Side-chain edits in a minibinder against a Campylobacterales glyoxalase-domain protein

Target sequence: MKAITLNLAVKDIKETIKYYKENFDFEVQMLVDESKTIFDTQIKEELNYVWAMIHKDNVSLMLQSIESLKEDVGEFFQNLGASLTMYIEVENVDELYLKIKDKVTIYKEIETTWYGQKEFYIKDINGYILGFTSKNS

Starting binder sequence: SKEELFRQAAPMSAKEIRRLRDEADADGSEESRRREAQAYRSYMENARKFGLTDEEARELLRELLQ

Here is the predicted structure of the unmutated complex.
Amino acid sequence: MKAITLNLAVKDIKETIKYYKENFDFEVQMLVDESKTIFDTQIKEELNYVWAMIHKDNVSLMLQSIESLKEDVGEFFQNLGASLTMYIEVENVDELYLKIKDKVTIYKEIETTWYGQKEFYIKDINGYILGFTSKNS
Amino acid sequence: SKEELFRQAAPMSAKEIRRLRDEADADGSEESRRREAQAYRSYMENARKFGLTDEEARELLRELLQ
């Protein structure tokens, strides 16, 4: 077993890419258009996409349109989101929180746990829950 | 790497090429053949863009189409 990468079913590939870029500085690594014949590294506004790989530092996520994912794996879900959370270590959780708190849907406000860890949770535009934390220096 | 990214997405392209081949075999029209040929050319162009040699791209497609 060499790696794991989440593949998120999303309503709109372009909207999700823009959301993750604006809020979390994810960048596109690759896009596949709906004809599956155009592979690119930048969005073209005239195209519709079925799959993307996005990354930030050492973190990568795959995004796939709902229809395309159902074609590949079958209809295993009724609603977007999952019974899991993504827990993401960032350099400075306070700084990230201040940057995005007025731009995203906060699921749990930033707080310090009883053992001293700062964290907060958001719900993305597709219903996935992302938790953020940082190690204190 | 760019090569690893292409290898991640290549199965989608191979699946489409197979679909177009099946359509062209069933249909027999010149237009269906052109669509299949264009998909193959697009695959090769994408492979080059992401750093594969033509030999690597052909070998990968052969494996994916099995």
């Amino acid at each position: 077993m060499k790696a794991i990468t989440l593949n998120l079913a999303v309503k709109d590939i372009k909207e999700t890419i823009k959301y993750y870029k604006e809020n979390f500085d994810f960048e596109v690594q690759m896009l596949v258009d709906e004809s599956k014949t155009i592979f690119d590294t930048q969005i073209k506004e005239e195209l519709n996409y079925v799959w993307a790989m996005i990354h930030k530092d050492n973190v990568s996520l795959m995004l796939q349109s709902i229809e395309s994912l159902k074609e590949d794996v079958g209809e295993f879900f009724q609603n977007l989101g999952a019974s899991l959370t993504m827990y993401i270590e960032v350099e400075n959780v306070d700084e990230l929180y201040l940057k995005i708190k007025d731009k995203v849907t906060i699921y749990k406000e930033i707080e310090t746990t009883w053992y001293g860890q700062k964290e907060f949770y958001i719900k993305d535009i597709n219903g996935y829950i992302l938790g953020f934390t940082s190690k204190n220096s | 790497s760019k090569e690893e990214l292409f290898r991640q997405a290549a199965p989608m392209s191979a699946k489409e090429i197979r679909r177009l081949r099946d359509e062209a075999d069933a249909d027999g029209s010149e237009e269906s053949r052109r669509r299949e040929a264009q998909a193959y050319r697009s695959y090769m162009e994408n492979a080059r863009k992401f750093g594969l040699t033509d030999e690597e791209a052909r070998e990968l497609l052969r494996e994916l189409l099995q």

The target was a glyoxalase/fosfomycin resistance/dioxygenase domain-containing protein from Campylobacterales, and the binder was a 66-residue helical minibinder. The site on the target combined a largely hydrophobic strand surface, including Met30, Val32, Trp51 and Met53, with a loop running from Ser35 to Thr41. The binder's first helix lay across the strands and reached the loop, while its second helix mostly met the loop. Both touched target Phe39.

All structures and binding effects described here were predicted by computation, and none was measured. Each candidate was made from the running best, initially the starting design, and compared with it. Edits always refer to the binder.

1. The first candidate was p.Ala10Val + p.Lys49Ala. Ala10, in the first helix, only grazed target Phe39, while Lys49, in the second, hydrogen-bonded to that residue's backbone. The pair was predicted to impair binding and was dropped. The model could not place this binder reliably, so there were no new contacts to read. Alanine cannot make the lysine's hydrogen bond, but the larger valine may also have contributed.

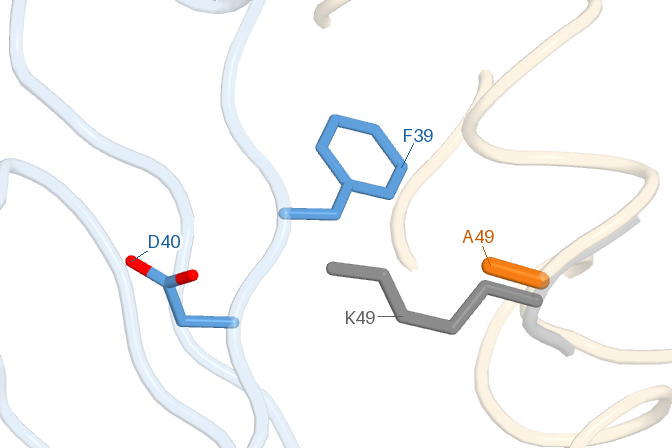
The p.Lys49Ala edit beside target Phe39 and Asp40, with the old side chain gray, the new one orange and target residues blue. Dashes in these pictures mark polar contacts in a single prediction; a bond that most other predictions lack is treated as absent in the text.

2. The edit p.Leu5Tyr replaced a first-helix leucine that rested against target Gln29, Met30 and Met53. Predicted binding was essentially unchanged, and the starting design stayed. Tyrosine kept those neighbors and added a hydrogen bond to target His55. Elsewhere, binder Lys49 gained a salt bridge to target Asp40, while binder Asn46 lost its bond to the target Phe39 backbone, so gains and losses may have canceled.

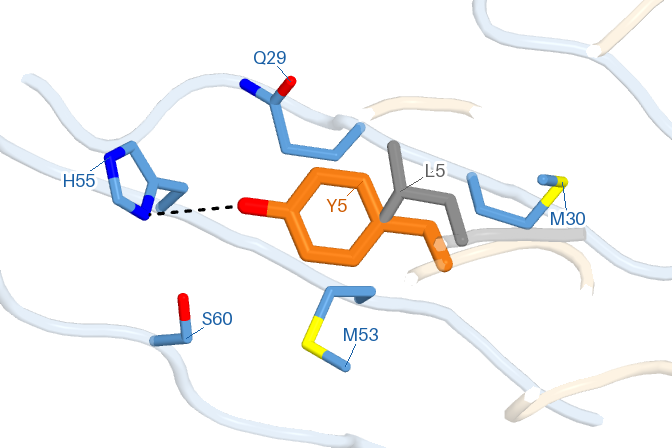
The p.Leu5Tyr edit among target Gln29, Met30, Met53 and His55.

3. Two adjacent first-helix residues changed in p.Met12Phe + p.Ser13Gly. Met12 had contacted target Val32 and Trp51, and Ser13 had contacted target Phe39. By the model, this candidate was far more likely to bind, and it became the running best. Phe12 kept the methionine's partners and also reached target Lys36, Val50 and Gln64. Gly13 only brushed the loop, and binder Ala9 gained contact with target Met30. A broad, rigid ring probably filled this surface better than flexible methionine, although the two edits were not tested separately.

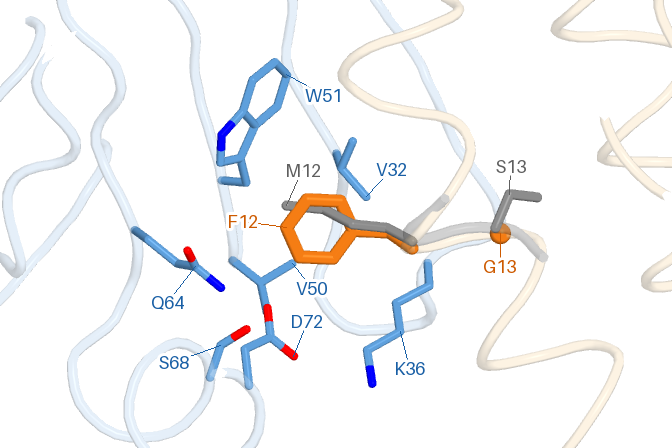
The p.Met12Phe + p.Ser13Gly edits with target Val32, Lys36, Val50, Trp51 and Gln64.

4. In p.Phe6Leu + p.Phe50Met, two rings gave way to nonaromatic hydrophobic side chains. Phe6 had leaned on target Phe39, and Phe50 on target Met30, Phe39, Asp40 and Thr41. The edits were predicted to impair binding severely and were discarded. Leu6 still met target Phe39, but Met50 retained only target Met30, and binder Asn46 lost its bond to the target Phe39 backbone. The ring at position 50 may have been needed to span strand and loop, though a cost from Leu6 could not be excluded.

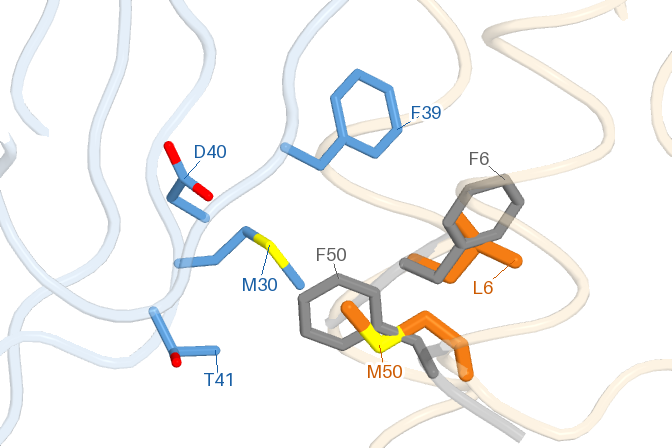
The p.Phe6Leu + p.Phe50Met edits near target Met30, Phe39, Asp40 and Thr41.

5. Next came p.Lys2Met + p.Leu5Ile, near the binder's N terminus. Lys2 had no lasting target contact, while Leu5 touched target Gln29, Met30 and Met53. Binding was predicted to improve, and both edits were carried forward. Ile5 had the same partners as leucine, and Met2 skimmed target Gln29, Met30 and Thr41. Binder Phe6 gained target Met30 and binder Gln8 gained target Met62, while binder Ala9 and Asn46 gave up some contact. The helix may have settled more favorably on the strands, with neither edit individually creditable.

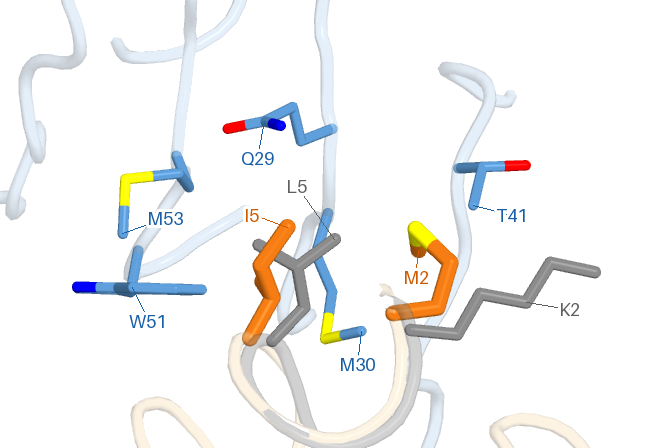
The p.Lys2Met + p.Leu5Ile edits with target Gln29, Met30, Thr41 and Met53.

6. The candidate p.Ala9Lys + p.Asn46Phe altered both helices. Ala9 sat against target Phe39 and Trp51, while Asn46 hydrogen-bonded to the target Thr37 backbone and touched target Phe39. It was much less likely to bind, by the model, and was set aside. No dependable bound arrangement emerged. A long, charged side chain between aromatic rings and the loss of a hydrogen-bonding amide were both plausible causes.

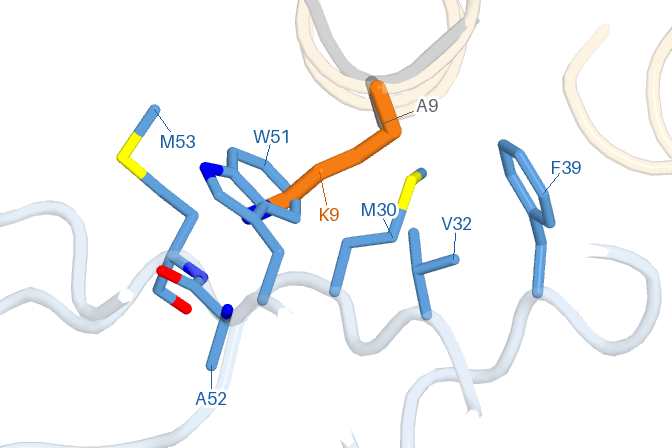
The p.Ala9Lys edit laid onto the earlier design's pose, near target Met30, Val32, Phe39 and Trp51.

7. With p.Ile5Tyr + p.Lys49Arg, the edits fell on an isoleucine touching target Gln29, Met30 and Met53, and a lysine that bonded to the target Phe39 backbone and paired with target Asp40. Predicted binding was impaired, so the running best stood. Arg49 preserved both polar interactions, but Tyr5 lost target Met53, and binder Phe6, Gln8 and Lys15 also shed contacts. This suggested a poorer seating of the first helix, without ruling out a cost from arginine.

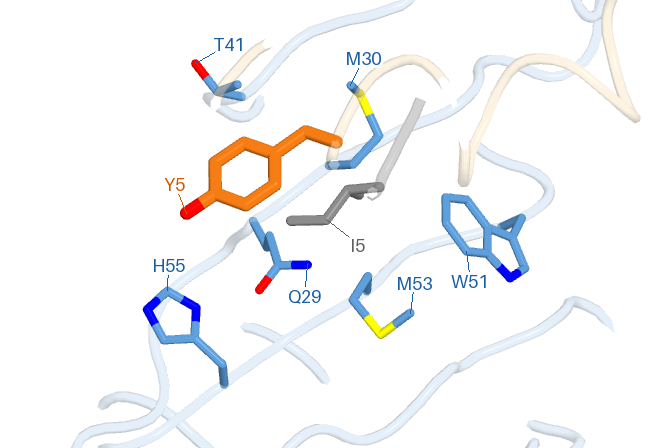
The p.Ile5Tyr edit beside target Gln29, Met30, Met53 and His55.

8. The pair p.Ile5Leu + p.Phe12Val restored the original residue beside target Gln29, Met30 and Met53, and replaced the ring that contacted target Val32, Lys36, Val50, Trp51 and Gln64. The model rated it far less likely to bind, and it was not kept. Val12 fell short of target Val50 and Gln64, and Leu5 held only target Gln29. Reduced hydrophobic coverage was the likely problem, which a new salt bridge from binder Glu16 to target Lys36 did not offset.

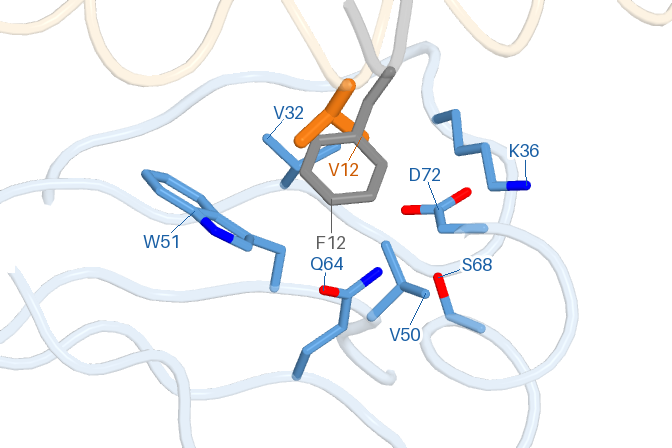
The p.Phe12Val edit among target Val32, Lys36, Val50, Trp51 and Gln64.

9. Both residues changed in p.Ala9Lys + p.Phe12Tyr had touched target Trp51, with Ala9 also meeting target Phe39 and Phe12 covering the patch around target Val32 and Val50. A large impairment of binding was predicted, and the candidate was dropped. Lys9 lay among target Met30, Val32, Phe39 and Trp51, probably a poor environment for a charge. Tyr12 hydrogen-bonded to target Asp72 but lost target Val50, Trp51 and Gln64. Either its hydroxyl or the bulky lysine could have displaced the ring.

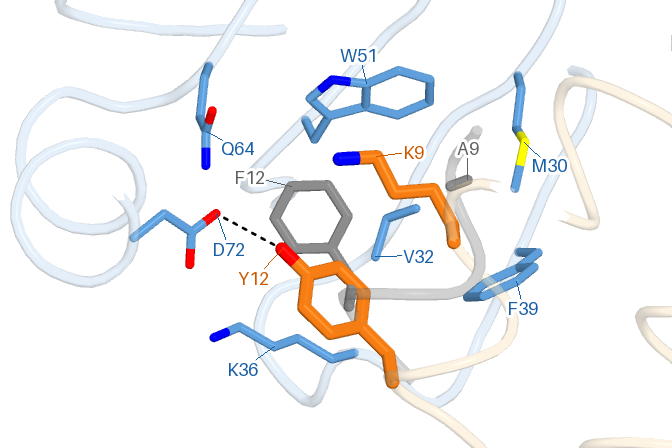
The p.Ala9Lys + p.Phe12Tyr edits with target Met30, Val32, Phe39, Trp51 and Asp72.

10. On its own, p.Ala9Val added two methyl groups to the residue lying against target Phe39 and Trp51. This was predicted to impair binding greatly, so alanine stayed. Valine reached target Val32 as well, but binder Phe6 lost target Met30, binder Gln8 lost target Met62, and binder Phe12 lost target Val50. Since an uncharged replacement fared badly, as both lysine candidates had, the likeliest reading was that extra bulk here propped the helix away from the surface.

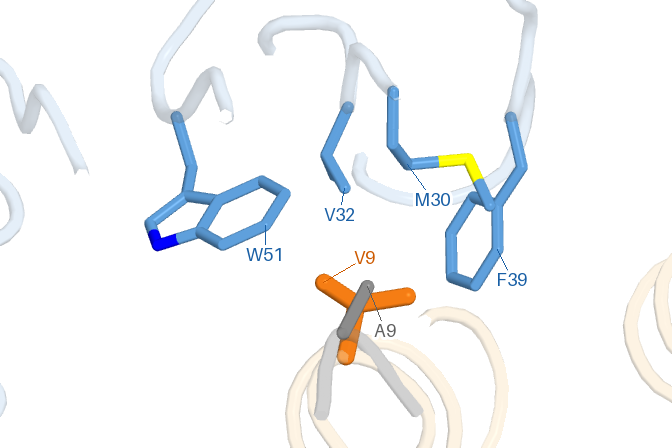
The p.Ala9Val edit beside target Met30, Val32, Phe39 and Trp51.

11. The edit p.Pro11Lys replaced a first-helix proline that made no persistent contact with the target. The candidate was more likely to bind, by the model, and became the running best. Lys11 made no lasting contact either. However, binder Ala9 regained target Met30, binder Ser42 met target Thr37, and binder Asn46 recovered its bond to the target Phe39 backbone. Proline lacks the amide hydrogen used in helical hydrogen bonding, so its removal may have helped indirectly by making the helix more regular.

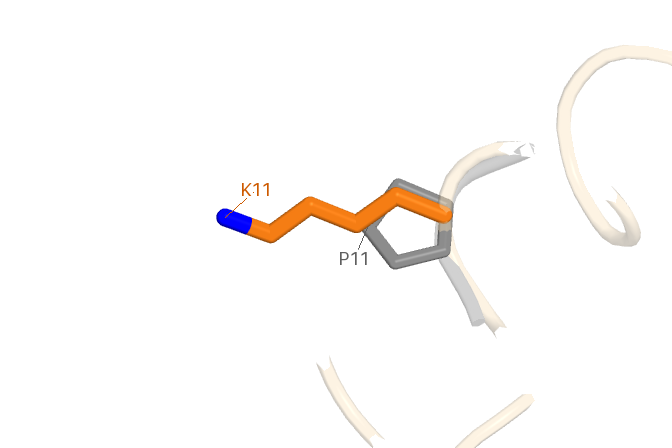
The p.Pro11Lys edit, with no target residue near enough to be drawn.

12. In p.Gln8Met, a first-helix glutamine touching target Trp51 became a nonpolar residue of similar length. The model saw no appreciable change in binding, and glutamine was retained. Met8 contacted target Met53 and Met62 instead, while binder Ala9 lost target Met30. This looked like an even exchange of one patch of contact for another.

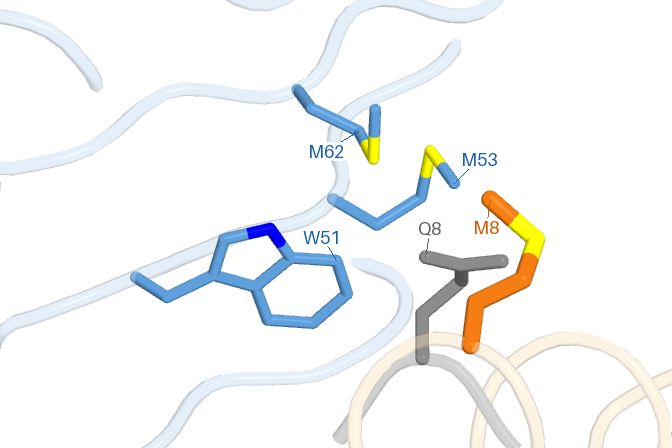
The p.Gln8Met edit near target Trp51, Met53 and Met62.

13. The second-helix edit p.Ser42Ala removed the hydroxyl from a serine resting against target Thr37. This candidate was about as likely to bind as the running best, by the model, and was not adopted. Alanine kept the same contact, suggesting that the hydroxyl contributed little.

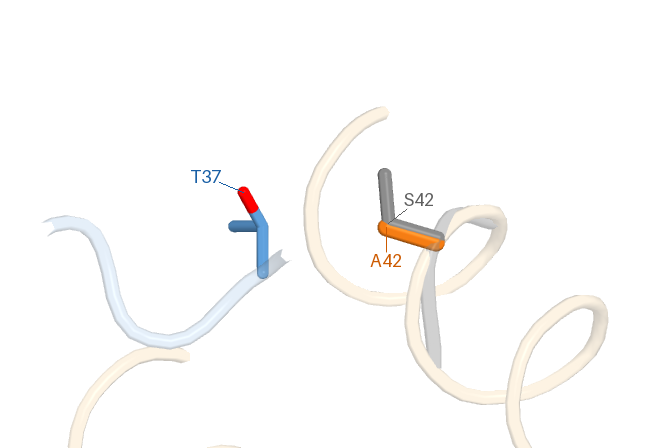
The p.Ser42Ala edit next to target Thr37.

14. With p.Lys15Ile, the first helix gave up a lysine that formed salt bridges to target Glu71 and Asp72 but also lay near the positive charge of target Lys36. Predicted binding held level, and lysine stayed. Ile15 made only glancing contact with target Lys36 and Asp72. Relief of repulsion may have balanced the lost attraction, or the salt bridges may have been worth little to begin with.

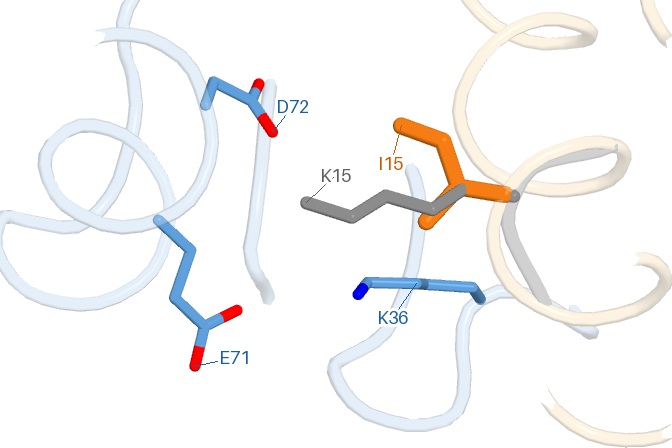
The p.Lys15Ile edit with target Lys36, Glu71 and Asp72.

15. The candidate p.Ile5His + p.Asn46Val changed the isoleucine on target Gln29, Met30 and Met53, and the asparagine bonded to the backbone of target Thr37 and Phe39. It was predicted to impair binding sharply and was rejected. The binder shifted on the target, His5 made only faint contacts, and binder Phe6 lost target Met30 and Phe39. Val46 touched target Met30, Phe39 and Asp40, but its side chain could not hydrogen-bond. Weakening a hydrophobic and a polar anchor together probably let the binder slide.

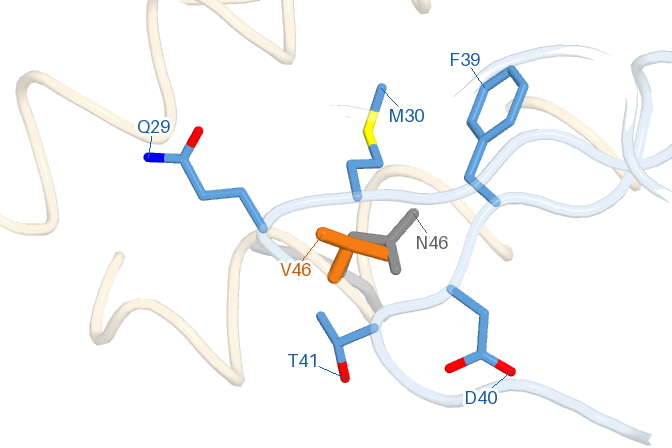
The p.Asn46Val edit near target Met30, Phe39 and Asp40, with the old binder laid onto the new pose.

16. Two earlier edits were combined in p.Gln8Met + p.Ser42Ala, at residues touching target Trp51 and Thr37, respectively. Binding was predicted neither to improve nor to suffer appreciably, leaving the running best in place. Met8 met target Met53, and Ala42 only grazed target Thr37. Binder Ile5 gained target Trp51 and binder Lys11 paired with target Asp72, while binder Ala9 lost target Met30. As with the single edits, both positions appeared tolerant.

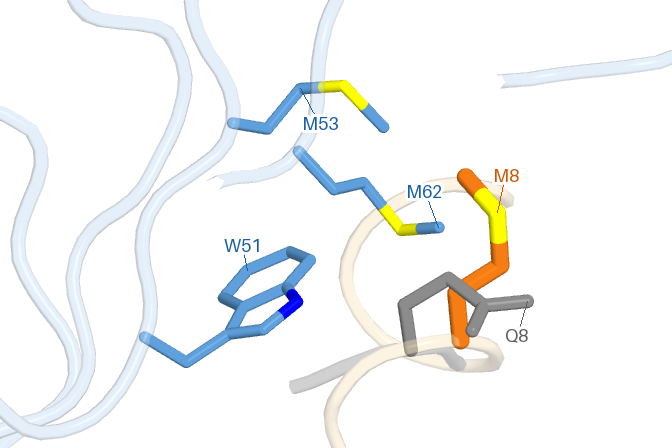
The p.Gln8Met edit of this pair, with target Trp51, Met53 and Met62.

17. In p.Glu16Lys + p.Ser42Ala, a charge was reversed on the first-helix residue touching target Lys36, and the serine beside target Thr37 was trimmed. The likelihood of binding stayed about the same, by the model, and neither edit was kept. Both new residues retained the old contacts. Position 16 may therefore have met the target lysine mainly through its hydrocarbon portion, with charge mattering little.

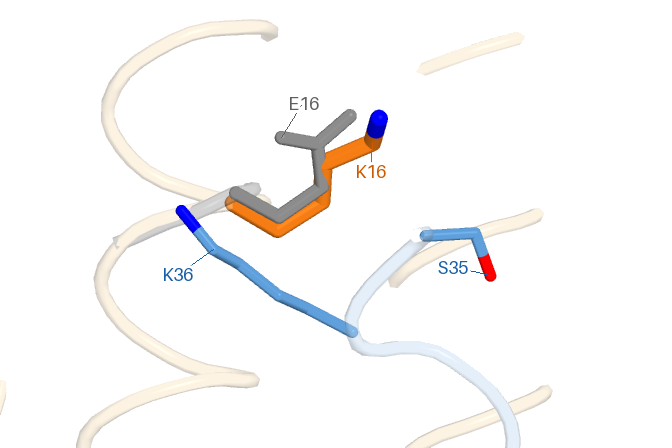
The p.Glu16Lys edit beside target Ser35 and Lys36.

18. The pair p.Ala10Lys + p.Phe50Leu replaced an alanine at the fringe of target Phe39 and the ring lying against target Met30, Phe39, Asp40 and Thr41. The result was far less likely to bind, by the model, and was discarded. Its position on the target was too uncertain to assign contacts. The outcome fitted a need for the ring at position 50, as in the methionine candidate, but Lys10 could also have been responsible.

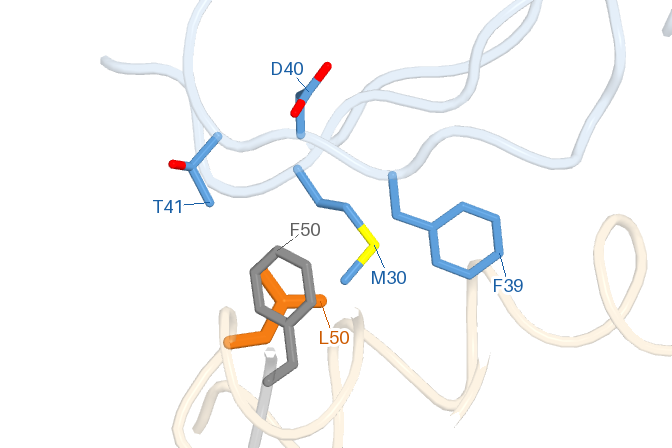
The p.Phe50Leu edit with target Met30, Phe39, Asp40 and Thr41.

The overall best was candidate 11, carrying p.Lys2Met + p.Leu5Ile + p.Pro11Lys + p.Met12Phe + p.Ser13Gly. By the model, it was far more likely to bind than the starting design, and its interface was predicted with confidence.

Final binder sequence: SMEEIFRQAAKFGAKEIRRLRDEADADGSEESRRREAQAYRSYMENARKFGLTDEEARELLRELLQ

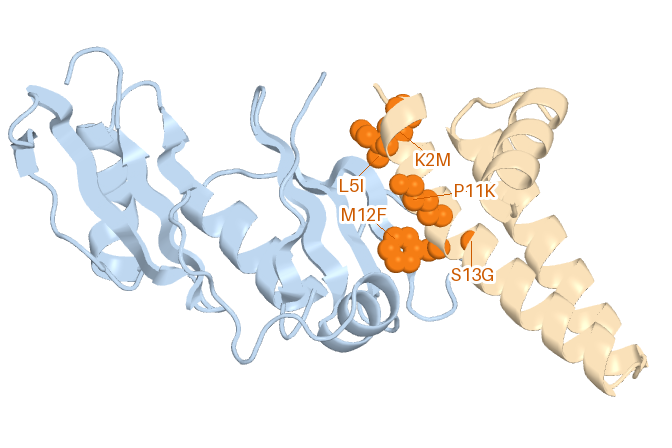
The whole final complex, with the target pale blue, the binder pale orange and side chains that differ from the start as orange spheres.

Against this target, the predictions favored a close hydrophobic fit between the first helix and the strands. That meant phenylalanine at binder position 12, over target Val32, Val50 and Trp51, which arrived together with Gly13. It also meant a small alanine at 9, against target Phe39 and Trp51, and isoleucine at 5, on target Met30 and Met53, which arrived with Met2. Lysine was preferred to proline at 11 even without direct contact.

At the target loop, the predictions favored keeping binder Phe6 and Phe50 around target Phe39, with binder Asn46 and Lys49 hydrogen-bonding to the loop backbone, although all of that evidence came from paired edits. Binder positions 8, 15, 16 and 42 tolerated the replacements tried, without gain. The clearest thing to avoid was added bulk at position 9. Candidates that shrank or hydroxylated the side chain at 12, removed the ring at 50, made 46 hydrophobic or enlarged 10 were also predicted to bind less well, each in the company of a second edit.